Substitutions in a minibinder against a GIY-YIG nuclease family protein

The binding site on this GIY-YIG nuclease family protein from Alphaproteobacteria posed a problem of mixed chemistry. Phenylalanine, leucine and proline lay among charged and polar residues, whose hydrogen bonds to water are costly to lose when a partner covers them. The binder was a helical miniprotein of 69 residues. Every structure and binding verdict here came from computational prediction, not measurement.

Target sequence: MNKDDRKAAITAYKERKPKAAIYAIRCTAADALWVGPTLNPDSVQNRIWFTLRFGNHPNRDLQQAWTAHGADAFAIETLELFEPDADRYLRDNQLKDRAAHWRSKLDARPV

Starting binder: MSEEEAKRMAIAYYFAIVALAYEDGEYSYEQERVLDEFGEALEKGEYKKSLETLKKFYEKLLEKRRRRQ

Predicted complex (target, then binder):
């Protein structure tokens, strides 16, 4: 990485705006799909994988599939990336409504 | 406090925070950031270092929920 590439990466990091996402967790071995929203798409996999590795995820259906099939059977995908509403009430409804739309479209479970 | 006791307490607070977020159906930006940062720290065995912050954050979340009720 040359000096200009490093400077550009630092600048982009400092100027990045919050993004929201609807994500999907897929377990191919169980033919199962879970969809949920996040305000932190860059970190959501790490958080969920950590919770599942410790065996204490509140979603028993998801935890059971993880325990039975292991991390190698799991993947996470971004279904939609969008700018969250500045108003917290509208943002919360936005997240809820968009996640529900994707769950219905894909016949997916909540996370 | 022993390292083993610190481990049990830090993990307990971490997953108590996870449970509160799951009950609400989403994680706030602050909750997700805290869980991501300290999940990595707990996997590295940094239990005593993480415990005070996780405890304070959990207690703050409980206080907020009481004020809404």
């Amino acid at each position: 990485m040359n000096k200009d590439d490093r400077k550009a990466a630092i600048t982009a990091y400092k100027e990045r705006k919050p993004k929201a996402a609807i994500y999907a967790i897929r377990c191919t071995a169980a033919d199962a799909l879970w969809v949920g929203p996040t305000l932190n798409p860059d970190s959501v996999q790490n958080r969920i994988w950590f919770t599942l590795r410790f065996g204490n995820h509140p979603n028993r259906d998801l935890q059971q599939a993880w325990t039975a099939h292991g991390a190698d059977a799991f993947a996470i995908e971004t279904l939609e990336l969008f700018e969250p509403d500045a108003d917290r009430y509208l943002r919360d409804n936005q997240l809820k409504d968009r996640a529900a739309h994707w769950r219905s479209k894909l016949d997916a479970r909540p996370v | 406090m022993s390292e083993e006791e610190a481990k049990r307490m830090a993990i307990a607070y971490y997953f108590a925070i996870v449970a509160l977020a799951y009950e609400d159906g989403e994680y706030s930006y602050e909750q997700e950031r805290v869980l991501d940062e300290f999940g990595e720290a707990l996997e590295k065995g940094e239990y005593k270092k993480s415990l005070e912050t996780l405890k304070k954050f959990y207690e703050k979340l409980l206080e907020k929920r009481r004020r809404r009720q």

Each round made one substitution in the baseline, the best binder up to that point.

Round 1. Bearing tyrosine 27 to valine, the binder was predicted to bind about as strongly as before. This loop position lost its hydrogen bond and packing with target Arg47, suggesting that neither contributed much overall. The baseline stayed.

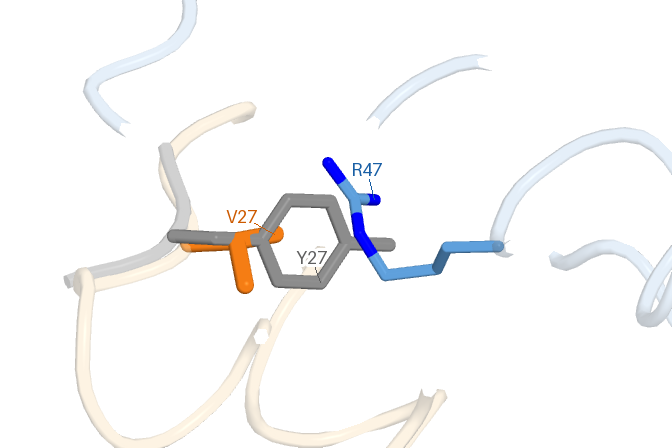
Tyrosine 27 to valine near target Arg47, with the old side chain gray, the new one orange and the target blue. The close-ups each come from a single predicted structure, whose polar contacts are dashed; the text follows the consensus of the predictions, so the two can differ.

Round 2. Relative to the baseline, tyrosine 27 to proline left the modelled interaction about the same. Proline only grazed target Arg47, but binder Tyr22 gained a hydrogen bond to that arginine, perhaps compensating. Proline was not kept.

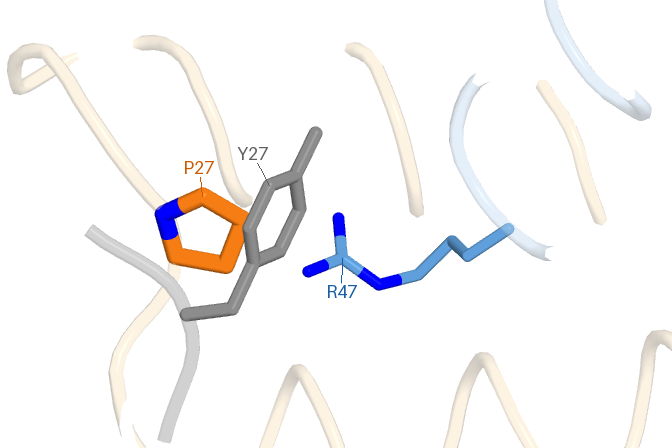
Tyrosine 27 to proline, with target Arg47.

Round 3. Under leucine 42 to aspartate, the predicted interface became far stronger, and this design became the baseline. Both side chains, on helix 2, merely brushed target Phe50, so the benefit was probably indirect. Binder Tyr14 gained a hydrogen bond to target Thr51, and binder Tyr27 gained packing and a backbone hydrogen bond with target Leu39. Binder Glu43 let go of target Phe50 and Arg53.

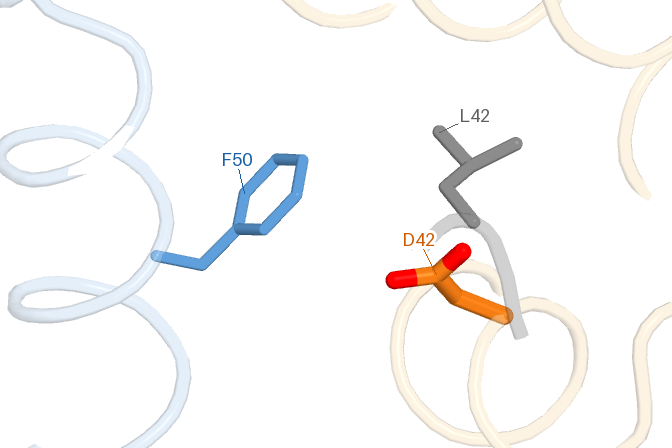
Leucine 42 to aspartate, with target Phe50.

Round 4. When tyrosine 14 to glutamine was assessed, predicted binding fell far below the baseline. From helix 1, tyrosine had rested against target Phe50 and hydrogen-bonded to Thr51. The variant could not be placed reliably on the target, so the importance of the ring was only an inference.

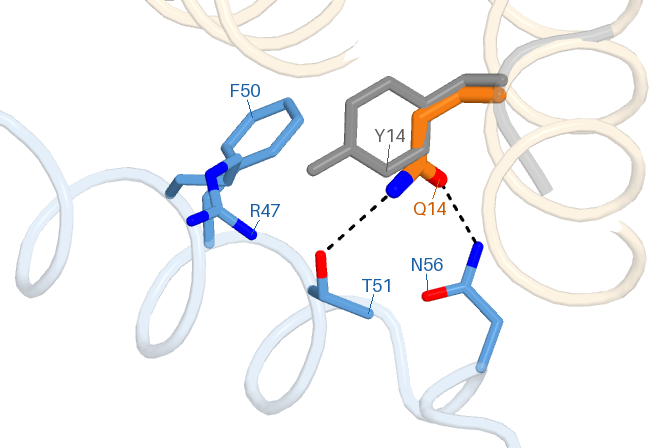
Tyrosine 14 to glutamine, with target Arg47, Phe50, Thr51 and Asn56.

Round 5. Carrying valine 18 to serine, the binder was expected to bind much like the baseline, which was retained. Both residues packed against target Pro58, so this helix 1 position seemed to accept a small side chain of either polarity.

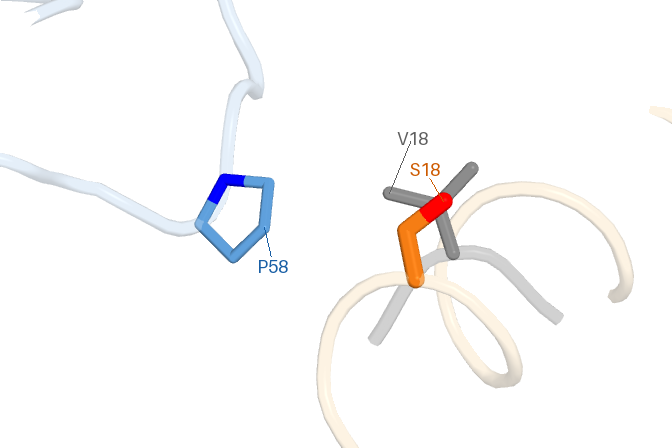
Valine 18 to serine, with target Pro58.

Round 6. With aspartate 36 to asparagine, the binder was predicted to bind less strongly. Aspartate, on helix 2, had made a salt bridge to target Arg47 and a hydrogen bond to Asn40. The neutral amide bonded to target Ser43 instead, and the binder shifted. Since the residues are similar in size, lost charge was the likely cause.

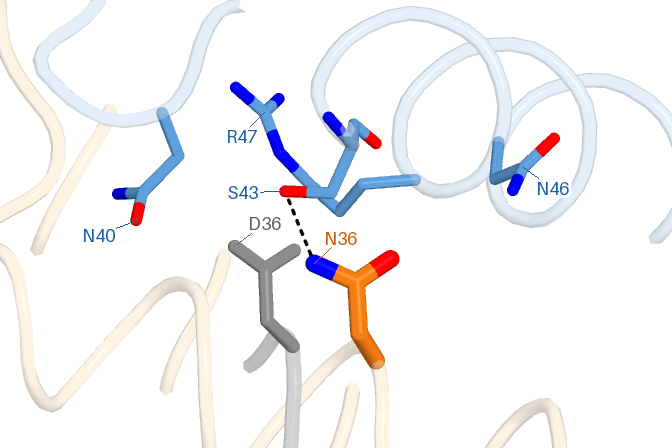
Aspartate 36 to asparagine, with target Asn40, Ser43 and Arg47.

Round 7. Compared with the baseline, tyrosine 22 to valine made the computed interaction far weaker. The ring had extended from helix 1 to target Pro58 and Asn59, whereas valine only skimmed target Val111. It was probably too short to cover that loop surface.

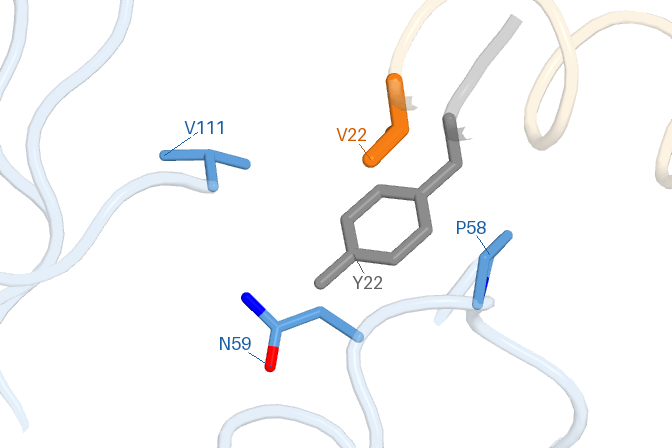
Tyrosine 22 to valine, with target Pro58, Asn59 and Val111.

Round 8. Under glutamate 32 to tyrosine, the modelled interface weakened greatly. From helix 2, glutamate had formed a salt bridge with target Arg47 and hydrogen bonds with target Thr38 and the Leu39 backbone. Tyrosine only lay against target Pro37, its bulky neutral ring apparently unable to serve this polar network.

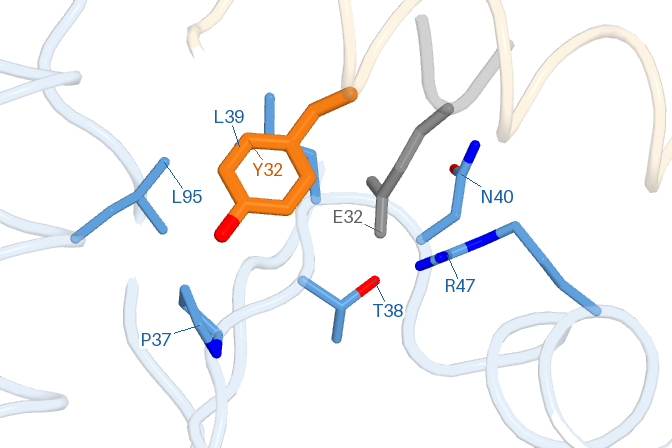
Glutamate 32 to tyrosine, with target Pro37, Thr38, Leu39 and Arg47.

Round 9. Tyrosine 29 to asparagine was assessed, and the binder greatly underperformed the baseline in prediction. Both residues touched target Leu39 from helix 2, so the contacts explained little. A small amide may have covered the leucine less well than an aromatic ring.

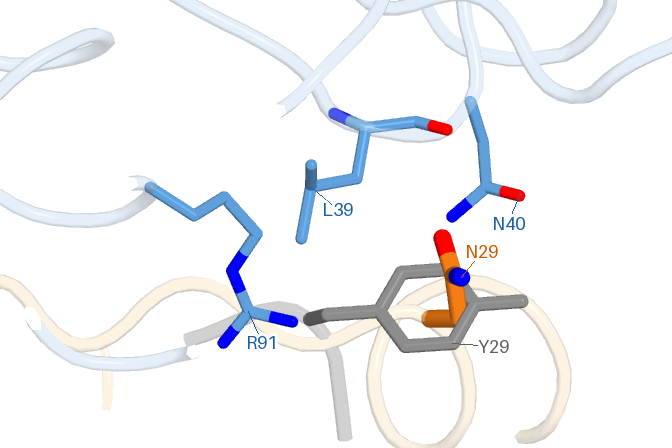
Tyrosine 29 to asparagine, with target Leu39, Asn40 and Arg91.

Round 10. Carrying aspartate 24 to leucine, the binder was predicted to bind worse than the baseline. This helix 1 position had no consistent contact with the target in either form. Binder Asp36 gained a hydrogen bond to target Ser43, which did not explain the decline.

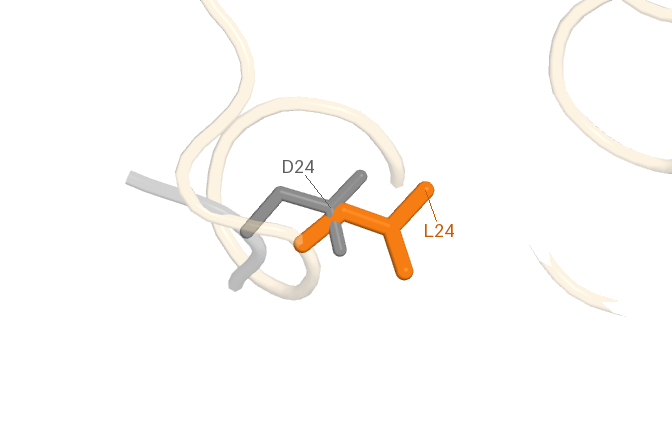
Aspartate 24 to leucine, with no target residue near enough to draw.

Round 11. Bearing leucine 35 to glutamate, the binder bound far less strongly in the model. This helix 2 position still packed against target Arg47 and even added a salt bridge to it, while binder Phe15 lost contact with target Phe50. Taking another carboxylate out of water near binder Glu32 and Asp36 may have cost more than the bridge returned.

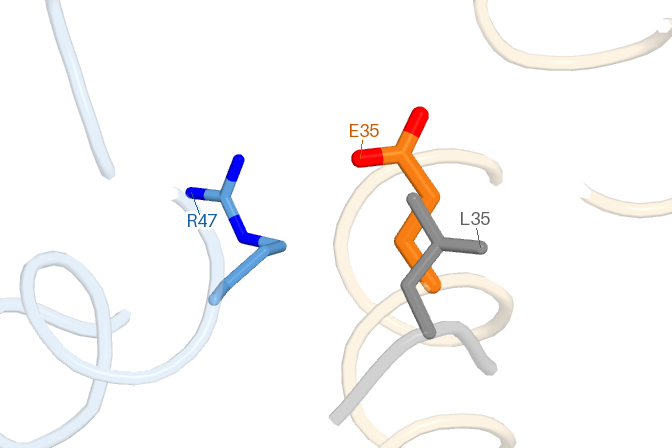
Leucine 35 to glutamate, with target Arg47.

Round 12. Relative to the baseline, aspartate 36 to methionine made the predicted interaction much weaker. Methionine lay against target Ser43, Asn46 and Arg47, but the salt bridge and hydrogen bond disappeared and the binder moved. Nonpolar packing seemed a poor replacement for charge pairing.

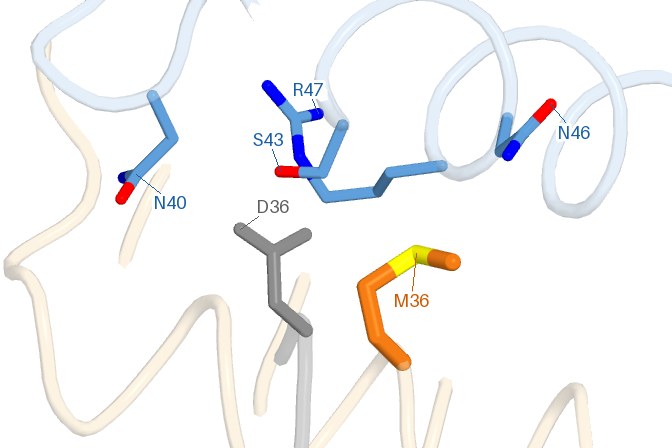
Aspartate 36 to methionine, with target Asn40, Ser43, Asn46 and Arg47.

Round 13. Under aspartate 36 to leucine, the computed interface became far weaker. Leucine touched only target Ser43. As with asparagine and methionine, the binder shifted and brought its Glu26 near the like-charged target Asp92, suggesting that the bridge to target Arg47 had helped orient it.

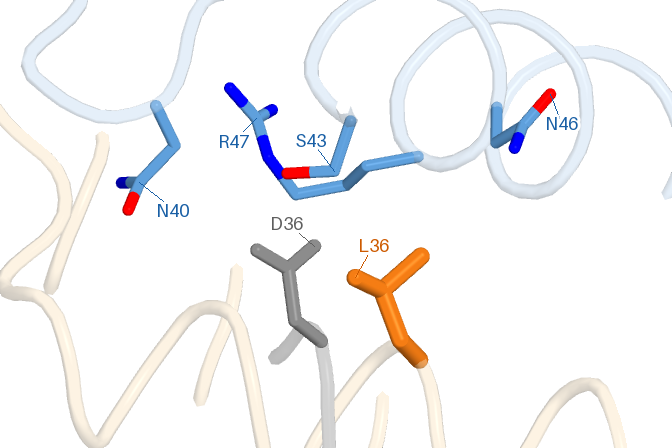
Aspartate 36 to leucine, with target Asn40, Ser43 and Arg47.

Round 14. When glycine 39 to leucine was assessed, the binder outperformed the baseline in predicted binding and replaced it. Glycine had made no lasting contact, whereas leucine reached from helix 2 to target Arg47 and Phe50. It probably filled unused space, and leucine also generally favors a helix more than glycine does.

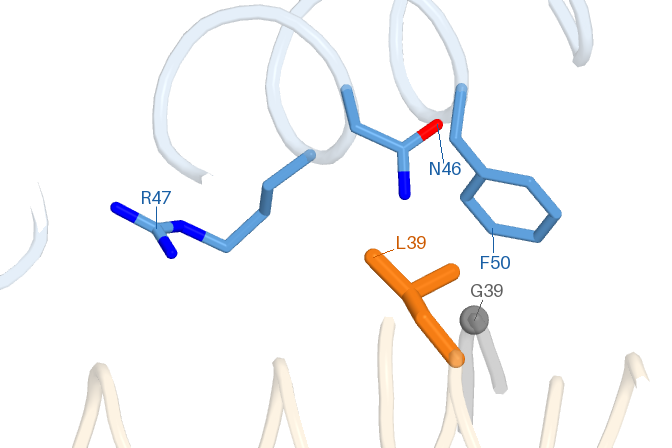
Glycine 39 to leucine, with target Asn46, Arg47 and Phe50.

Round 15. Carrying tyrosine 22 to methionine, the binder was expected to bind worse than the new baseline. Methionine preserved packing with target Pro58 and Asn59 but lost Val111, which tyrosine now reached. Together with round 7, this suggested a need for both length and a broad ring.

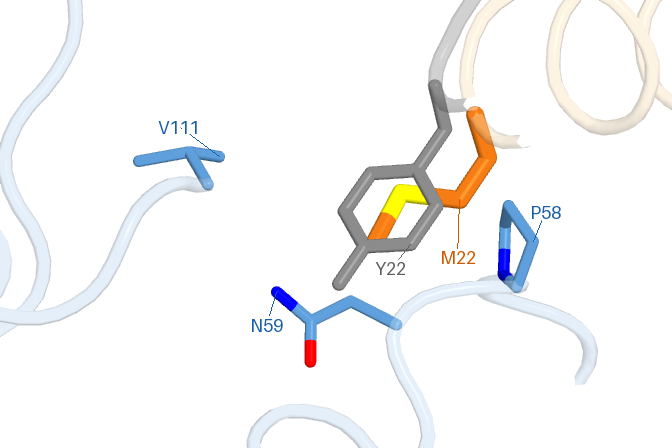
Tyrosine 22 to methionine, with target Pro58, Asn59 and Val111.

Round 16. Bearing leucine 39 to arginine, the binder had weaker predicted binding. The side chain still touched target Phe50 but traded Arg47 for Asn46, and binder Asp36 lost its hydrogen bond to target Asn40. A positive charge was plausibly unwelcome beside the target's own arginine.

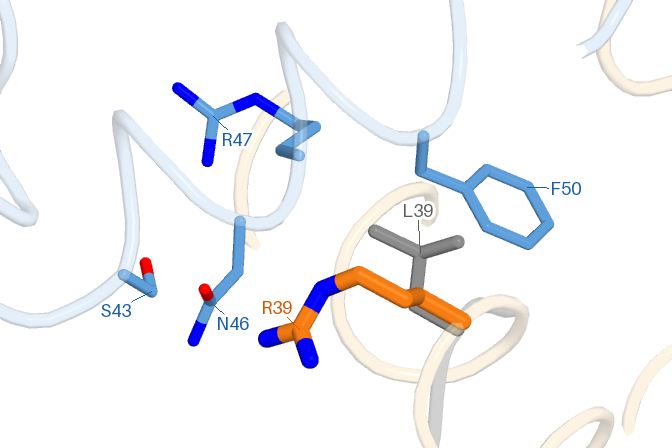
Binder leucine 39 to arginine, with target Asn46, Arg47 and Phe50.

Round 17. Relative to the baseline, tyrosine 27 to valine made the modelled interaction stronger, and it was kept. Tyrosine had by now lain against target Pro37, Leu39, Asp92 and Leu95 and bonded to the Leu39 backbone. Valine retained only the packing with that leucine. Elsewhere, binder Tyr14 gained a hydrogen bond to the target Arg47 backbone, binder Glu32 packed against target Leu39, and binder Leu39 reached target Asn46. The smaller residue may have let the helices settle. Its neutral result in round 1 suggested that the benefit depended on the substitutions adopted since.

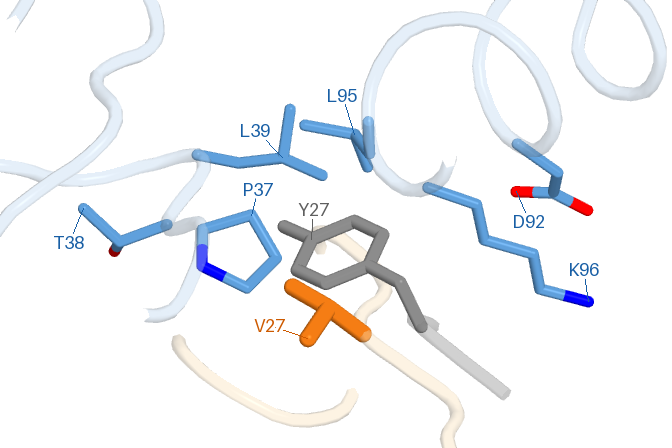
Tyrosine 27 to valine, with target Pro37, Leu39, Asp92 and Leu95.

Round 18. Under aspartate 36 to tryptophan, the predicted interface became weaker. A salt bridge to target Arg47 and a hydrogen bond to Ser43 gave way to simple packing against that serine. Binder Glu32 also lost its packing with the arginine. Again, the missing carboxylate seemed responsible.

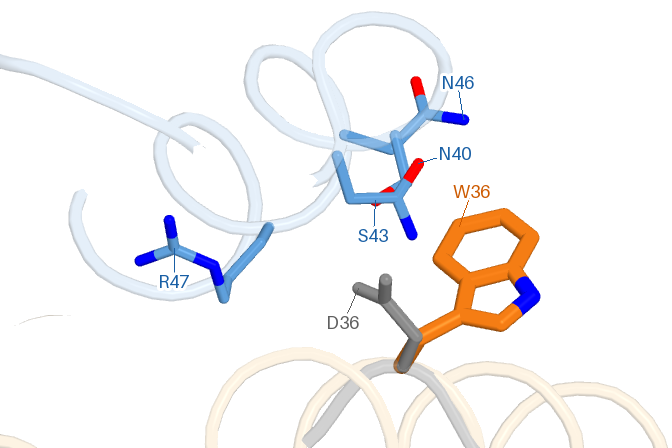
Aspartate 36 to tryptophan, with target Ser43 and Arg47.

Round 19. Leucine 35 to tyrosine was assessed, and computed binding fell below the baseline. The ring still met target Arg47, but binder Tyr14 and Glu32 lost hydrogen bonds to the backbone of target Arg47 and Leu39, respectively. The added bulk may have displaced these neighbors.

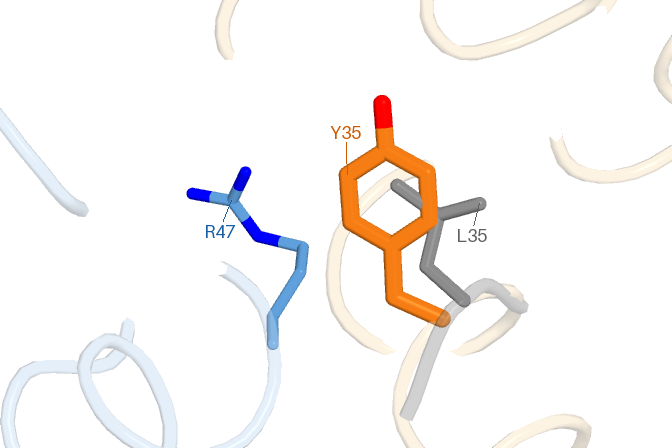
Leucine 35 to tyrosine, with target Arg47.

The best design overall came from round 17 and combined leucine 42 to aspartate, glycine 39 to leucine and tyrosine 27 to valine. It was predicted to bind far better than the start, and its interface was modelled with confidence.

Final binder: MSEEEAKRMAIAYYFAIVALAYEDGEVSYEQERVLDEFLEADEKGEYKKSLETLKKFYEKLLEKRRRRQ

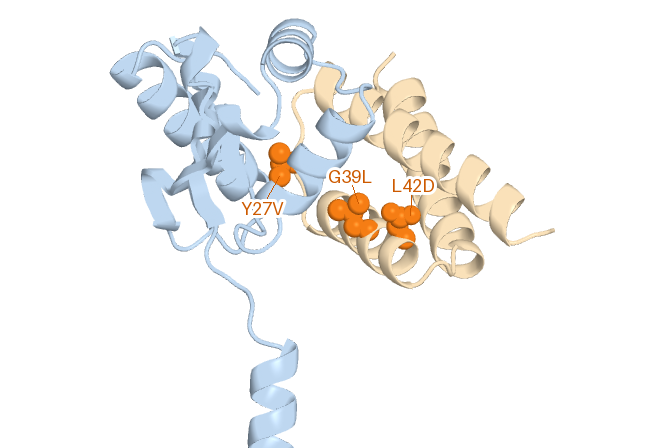
The final complex, with the target pale blue, the binder pale orange and side chains that differ from the start as orange spheres.

The predictions favored a binder that surrounded target Arg47 with acidic residues at positions 32 and 36 and leucines at 35 and 39. They also favored three binder tyrosines: Tyr14 against target Phe50 and Thr51, Tyr22 against target Pro58, Asn59 and Val111, and Tyr29 against target Leu39 and Arg91. Binder Ile11 and Phe15 covered target Phe54 but were never varied. Among the binder's other positions, 18 tolerated serine, 27 preferred valine once the other substitutions were present, and 24 and 42 did better with aspartate than leucine despite little or no target contact. The predictions disfavored replacing the three tyrosines with nonaromatic residues, removing the charge at 32 or 36, putting an acid or a large ring at 35, and placing a positive charge at 39.